# Mutating a nanobody against a Vibrio tapetis TusB/DsrH protein

The target was the putative sulphur relay protein TusB/DsrH from Vibrio tapetis.

Target sequence: MLHIIKTIAGLNDAMQYSNESDEFILVEAAIYAANAGHKDFKLIHVAPERVFLLSADIDARGLNEFVDVRFEVVDFSGWVTLTERHSQTMTWD

Starting nanobody, numbered sequentially along the chain: QVQLVETGGGLVQPGGSLRLSCTASGFTVSTNDMTWYRQAPGKQRELVAVIWVANNLKNYTDSVRGRFTISRDNTKNMVYLQMNSLKPEDTAVYYCNVRNSDSWGQGTQVTVSS

Folding the sequences together gives this model.
Amino acid sequence: MLHIIKTIAGLNDAMQYSNESDEFILVEAAIYAANAGHKDFKLIHVAPERVFLLSADIDARGLNEFVDVRFEVVDFSGWVTLTERHSQTMTWD
Amino acid sequence: QVQLVETGGGLVQPGGSLRLSCTASGFTVSTNDMTWYRQAPGKQRELVAVIWVANNLKNYTDSVRGRFTISRDNTKNMVYLQMNSLKPEDTAVYYCNVRNSDSWGQGTQVTVSS
């Protein structure tokens, strides 16, 4: 399953109901949690290779030098590719 | 001992409806987050819906959002999944669960076929 996470509250919820094959894309306000200095960074307790960041939302918020480098940054076409490799998506907002 | 018994599955045509029931024992439904999962043949068990204790908040996989409704009856210690506008891809064994426990019932088979 691909979890599409739009908020930090949604991040906390998605992490509770994920399994080992699930992947996560952080978009919108959830992107702030990808900064290791952010208080909610600790909510990301899965392997970093399972977590993806939307580049448009990083750029819009000036987070380019603050997001943890272990997370893969994807554009919209990368988001489509992520969606296609999962049978289901679940949006958390 | 946590026990979960799923009922209400069956054979239904595309566009049809089913209501699944989950009878819980060994814990109280009203004080726990409850879930529905499904497993199609040859696939992993996947989350379908969640209902939280707080405020009866709910979430669904995007493919069932607007078609399925999770609910609970605290007086009967039961959870339901109302499934409308059923599609062949909804064919699976459906399981309820409490939080992320390892206690599973036998499930109830849903088959959507013309």

All structures and binding changes here were computed, with nothing measured in the lab.

## D33N, W52S and N100R

With D33N, W52S and N100R applied, predicted binding weakened sharply. In CDR1, D33 had hydrogen-bonded to target Y17, while CDR2's W52 had rested against target D13, Y17 and W92. N33 and the much smaller S52 only grazed the target, and CDR3 position 100 remained peripheral. The starting design stayed as the baseline.

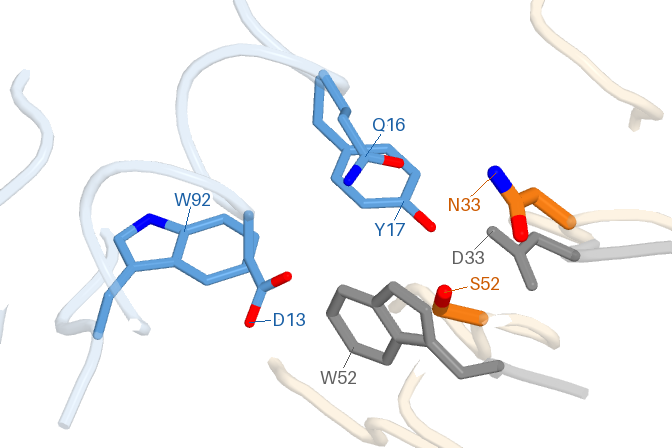
W52S and D33N near target D13, Q16, Y17 and W92, with old side chains gray, new ones orange and target residues blue. Only one of the repeated predictions is pictured each time, with dashes for its possible hydrogen bonds; the text counts only contacts that most of the models share.

## R99Y

R99Y gave looser predicted binding. In CDR3, R99 had just brushed target Y17, whereas tyrosine lay against both Q16 and Y17. The added contact did not explain the loss, and the mutation was dropped.

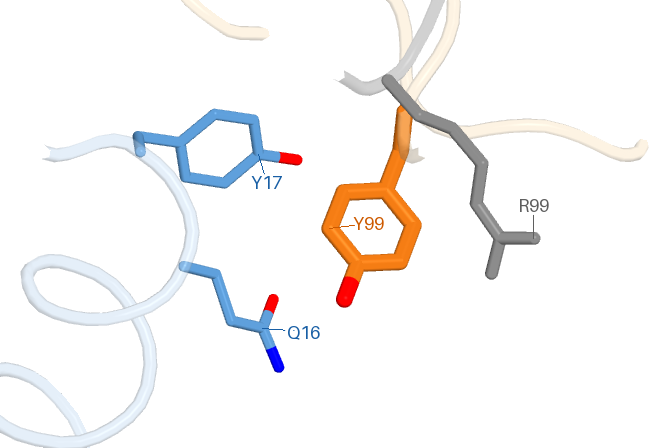
R99Y beside target Q16 and Y17.

## T35Y, V50Q and R99L

T35Y, V50Q and R99L together looked highly detrimental to modelled binding. Binder T35 and V50 had both touched target Y17, so a bulky ring and a polar amide may have disrupted that patch. The variant had no reliable pose in which to check this, and it was discarded.

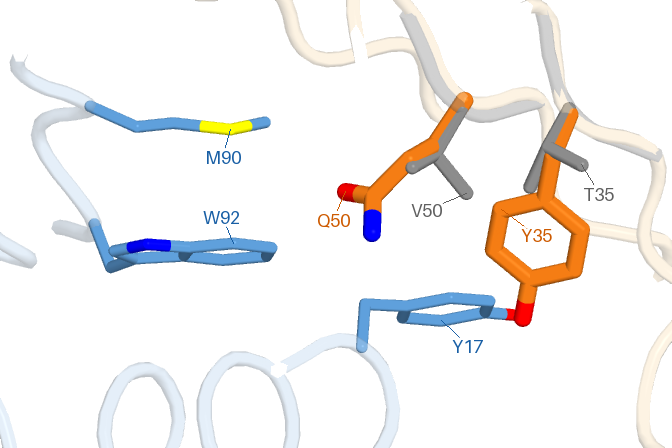
V50Q and T35Y laid onto the earlier design's pose, near target Y17, M90 and W92.

## V50M, W52I and L57R

V50M, W52I and L57R, all in CDR2, seemed to help predicted binding. Valine had reached only target Y17, but the longer methionine also reached M90 and W92. I52 kept contact with target D13 and Y17 while giving up W92. Where L57 had made no lasting contact, R57 formed a salt bridge with target D13.

Broader hydrophobic contact and charge pairing were both plausible contributors. The three mutations became part of the baseline together.

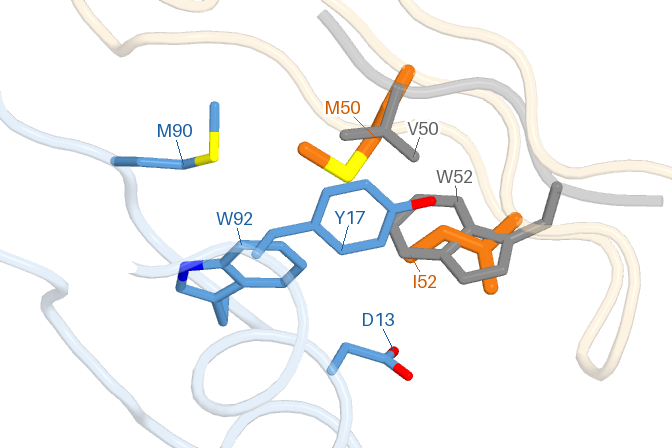
W52I and V50M among target D13, Y17, M90 and W92.

## M50L and N100R

With M50L and N100R included, the binder was expected to outbind the baseline. L50 held target Y17 and W92 but lost M90. Position 100, previously unengaged, now lay against target Y17 and hydrogen-bonded to the S18 backbone, while neighboring R99 lost its hold on target Q16 and Y17. Arginine's reach may have helped, though neither mutation was tested alone. Both were carried forward.

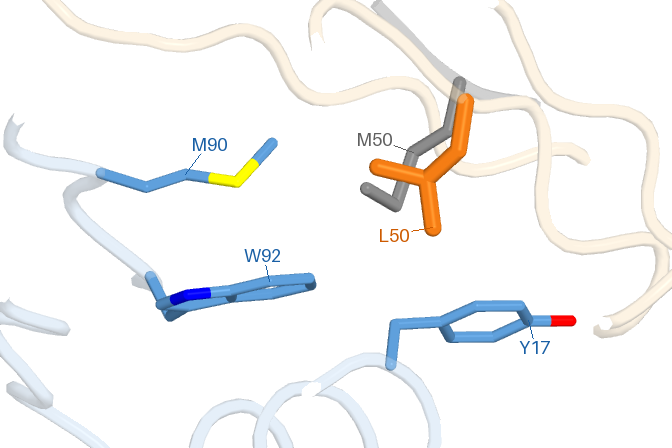
M50L beside target Y17, M90 and W92.

## I52H and R57M

The predicted outcome of I52H and R57M was a loss. Histidine hardly reached target D13, which isoleucine had touched, and uncharged M57 could not keep the salt bridge, merely skimming target D93. Loosening the grip on D13 probably mattered, and the pair was dropped.

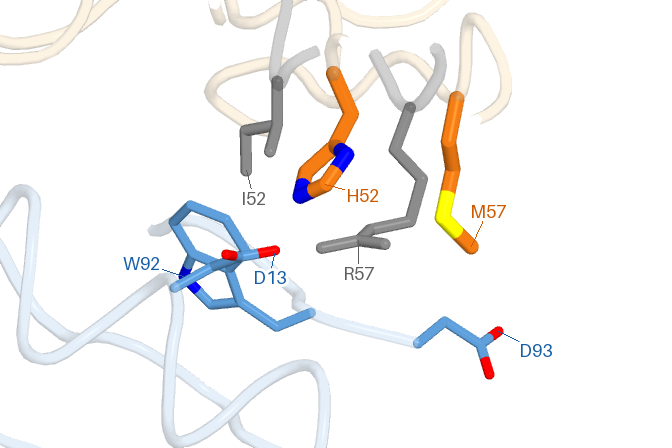
I52H and R57M near target D13, W92 and D93.

## R99Y

When R99Y was applied to this baseline, modelled binding strengthened. Tyrosine replaced a glancing contact with a firm one against target Y17 and hydrogen-bonded to the S18 backbone. Binder T35 and R100 came off Y17, but L50 gained target M90, I52 gained W92, and N55 hydrogen-bonded to D13.

The same mutation had hurt the prediction in the starting design, where it made no S18 bond. Its value apparently depended on the remodelled CDR2, on R100, or on both. Y99 joined the baseline.

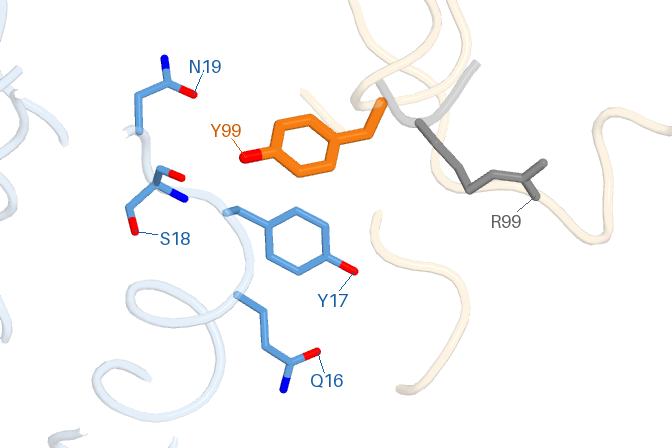
R99Y near target Q16, Y17, S18 and N19, with the old binder laid onto the new pose.

## I52D

I52D gave far looser predicted binding. Isoleucine had fitted against target D13, Y17 and W92, whereas aspartate put a negative charge close to D13, and binder N55 lost its bond to that residue. Charge repulsion and lost hydrophobic contact were the likely causes, so I52 stayed.

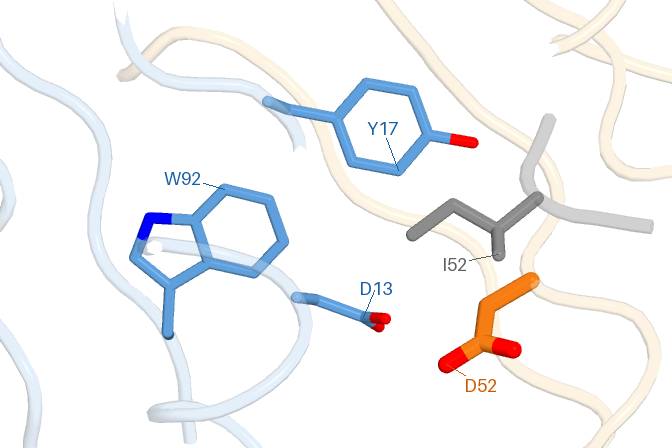
I52D facing target D13, Y17 and W92.

## D33Q

D33Q was likely detrimental, going by the prediction. The longer glutamine still touched target Y17 but moved its hydrogen bond from Y17 to Q16, and framework L47 lost target M90. New hydrogen bonds from binder I51 and Y99 evidently did not compensate. D33 was retained, perhaps better sized for bonding to Y17.

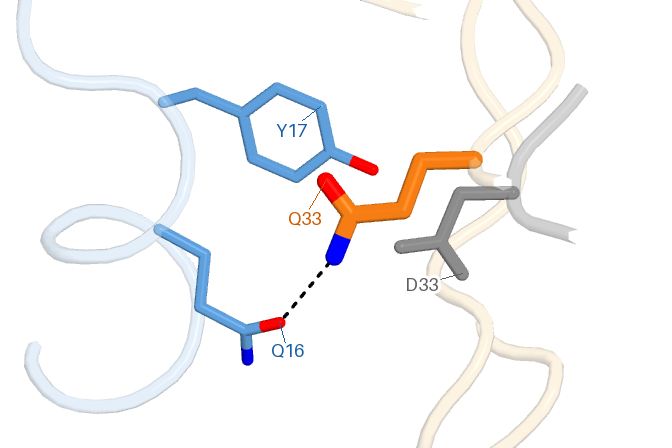
D33Q beside target Q16 and Y17.

## N59V and Y99M

N59V with Y99M seemed to hurt predicted binding badly. In CDR2, valine preserved N59's contact with target M90 and W92 but could not make its hydrogen bond to the T91 backbone. M99 lost the bond to target S18 and scarcely touched Y17. Both swaps removed polar groups that had held the target's backbone, a plausible reason for the drop, and neither was kept.

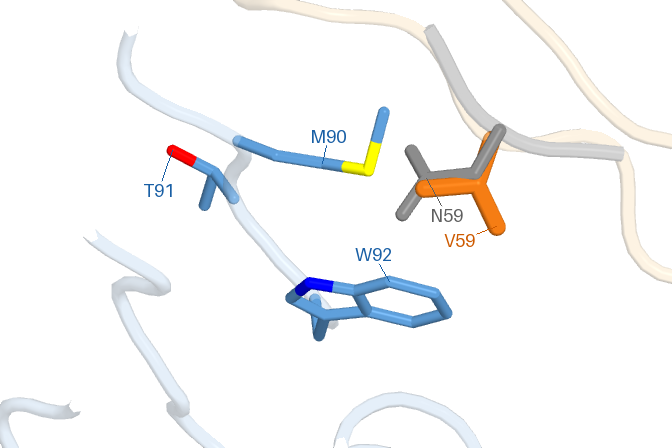
N59V near target M90, T91 and W92.

## I52S and R57F

With I52S and R57F included, the binder was expected to fall far short of the baseline. Serine left only a faint contact with target Y17 where isoleucine had spanned D13, Y17 and W92. F57 leaned on target D13 and W92, but its ring offered no charge to replace the salt bridge. The variant was set aside.

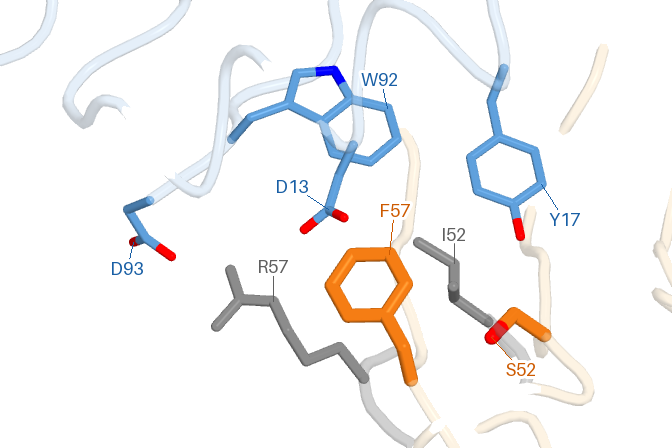
R57F and I52S near target D13, Y17, W92 and D93.

## I52F

The outcome of I52F for modelled binding was a decline. Phenylalanine touched target D13, Y17 and W92 just as isoleucine had, yet binder N55 lost its hydrogen bond to D13 and Y99 lost its bond to S18. The larger ring may have nudged the partners out of register, and I52 remained.

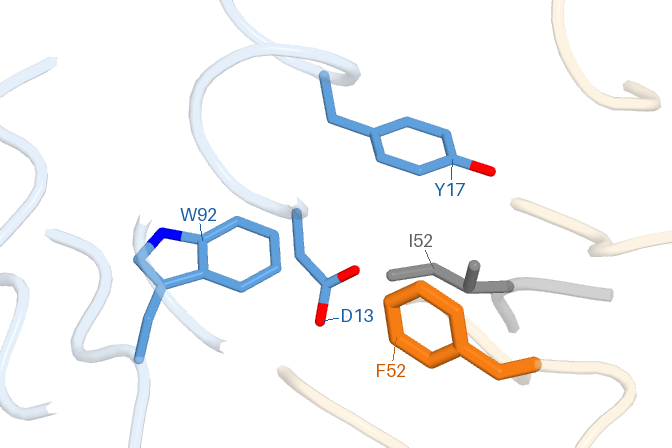
I52F against target D13, Y17 and W92.

## D33S and Y99R

Once D33S and Y99R were applied, predicted binding weakened greatly. S33 still hydrogen-bonded to target Y17 but no longer nestled against it, and R99 made no stable contact, giving up both Y17 and S18. Thinner coverage of Y17 probably contributed, and both mutations were dropped.

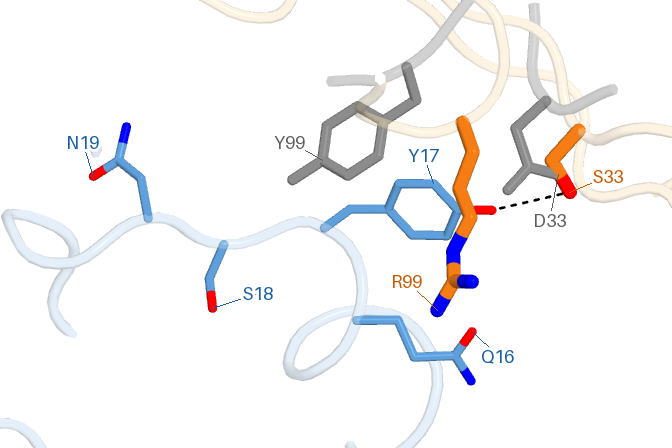
Y99R and D33S near target Q16, Y17, S18 and N19.

## Y99S and R100E

Y99S with R100E bound more loosely in the prediction. Both original CDR3 side chains had hydrogen-bonded to the backbone of target S18. The shorter replacements lost those bonds, with S99 only brushing target Y17 and E100 only brushing Q16. The baseline stood.

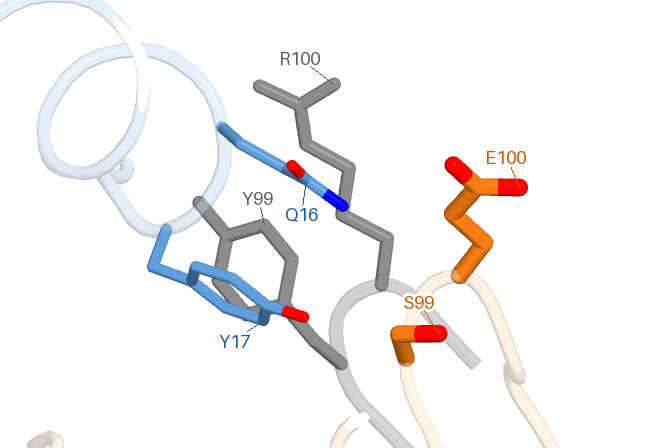
Y99S and R100E near target Q16 and Y17, with the old binder laid onto the new pose.

## N59R

N59R was predicted to be detrimental. Arginine kept contact with target M90 and W92 and added a salt bridge to D13, but gave up the T91 backbone bond. Binder L50 also lost target M90 and W92, and I52 lost W92. The new charge pair seemingly did not repay the disturbance to this hydrophobic cluster, so N59 stayed.

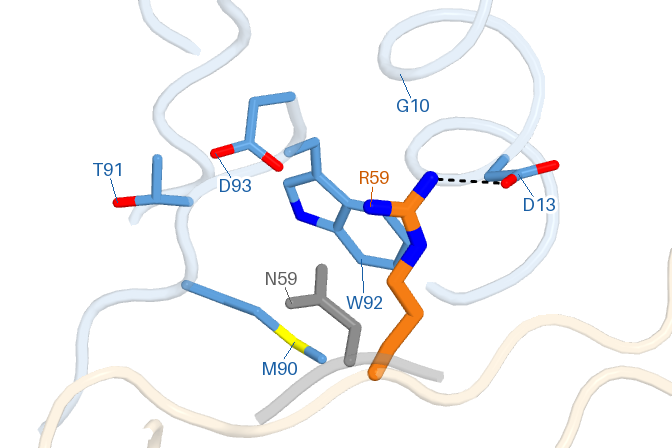
N59R among target G10, D13, M90, T91, W92 and D93.

## L50Y

L50Y seemed to hurt computed binding severely. Tyrosine touched target Y17 and W92 but not M90. Binder I52 also came away from W92, and the hydrogen bonds from N55 to target D13 and Y99 to target S18 disappeared. The ring was probably too bulky for this central spot and was not kept.

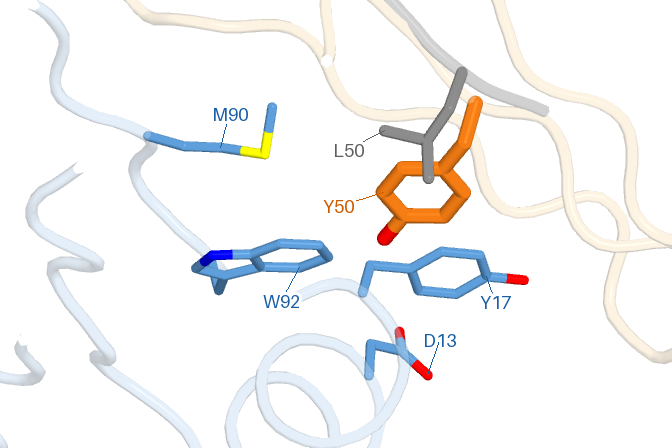
L50Y near target D13, Y17, M90 and W92.

## L50M and Y99H

With L50M and Y99H included, the binder was predicted to underperform the baseline. Methionine matched leucine's contacts with target Y17, M90 and W92. Histidine still lay against Y17 but lacked the S18 backbone bond. That was the most visible loss, though the effects were not separated, and neither mutation was adopted.

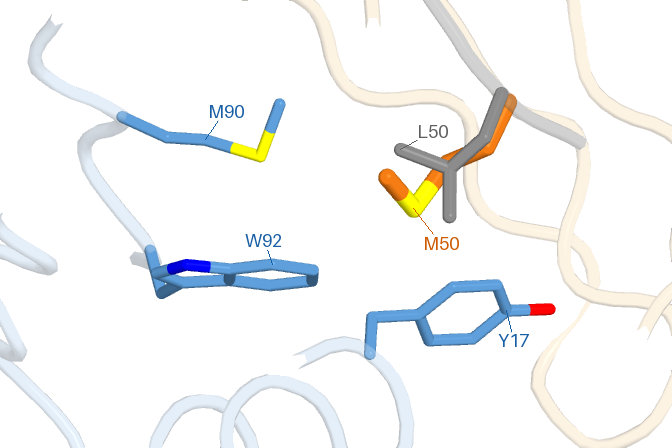
L50M against target Y17, M90 and W92.

## R57P and Y99T

R57P and Y99T produced a loss in predicted engagement. Proline gave up the salt bridge to target D13 and made no consistent contact of its own. Threonine, much shorter than tyrosine, hardly reached target Y17 and missed S18. Either change could have been responsible, and both were discarded.

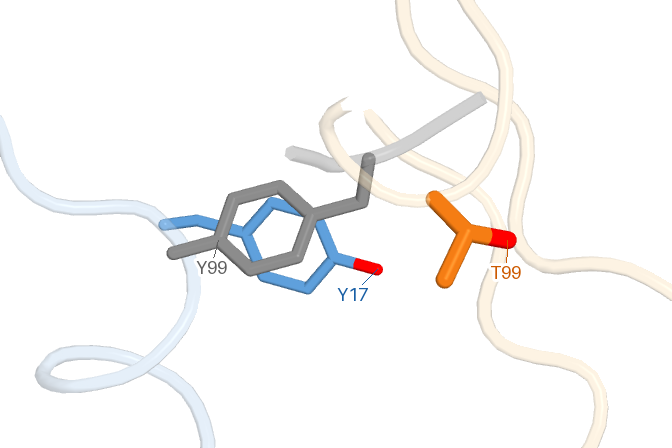
Y99T beside target Y17, with the old binder laid onto the new pose.

## L50V, R57K and Y99F

When L50V, R57K and Y99F were applied, modelled binding weakened. V50 fell short of target M90. K57, despite its positive charge, lost the bridge to target D13 and only skimmed D93. F99 touched target Q16 and Y17 but, lacking a hydroxyl, made no bond to S18. Conservative swaps thus removed specific contacts, and the baseline was unchanged.

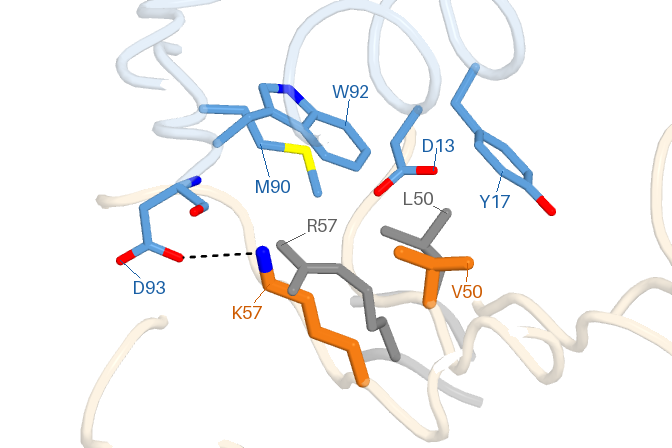
L50V and R57K near target D13, Y17, M90, W92 and D93.

## What the target wants from a binder

The best design carried V50L, W52I, L57R, R99Y and N100R. It had a confidently modelled interface and was predicted to bind far better than the starting nanobody.

Final sequence: QVQLVETGGGLVQPGGSLRLSCTASGFTVSTNDMTWYRQAPGKQRELVALIIVANNRKNYTDSVRGRFTISRDNTKNMVYLQMNSLKPEDTAVYYCNVYRSDSWGQGTQVTVSS

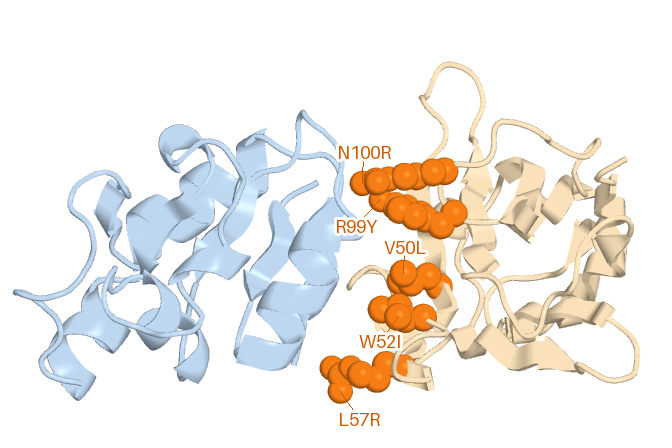
The whole final complex, with the target pale blue, the binder pale orange and side chains that differ from the start as orange spheres.

The predictions favored medium-sized aliphatic side chains, L50 and I52, over the hydrophobic patch of target Y17, M90 and W92. Around that patch they favored polar groups with suitable reach: binder D33 bonding to target Y17, R57 and N55 engaging target D13, and N59 holding the target's T91 backbone. In CDR3, Y99 and R100 both bonded to the backbone of target S18, although the tyrosine paid off only after other positions had changed.

The framework also carried part of the interface. Binder E46, L47, T61, D62 and R65 met the target strand from Q88 to T91, with D62 pairing backbone to backbone with T89. These positions were never mutated, so their preferences remained unknown.

The predictions argued against an acid at binder position 52 next to target D13, and against aromatic bulk at 50 or 52. Variants that replaced R57 or Y99, even conservatively, also fared worse, though always alongside other mutations. Extra contacts were no guarantee of better predicted binding, especially when they displaced existing hydrogen bonds or hydrophobic packing.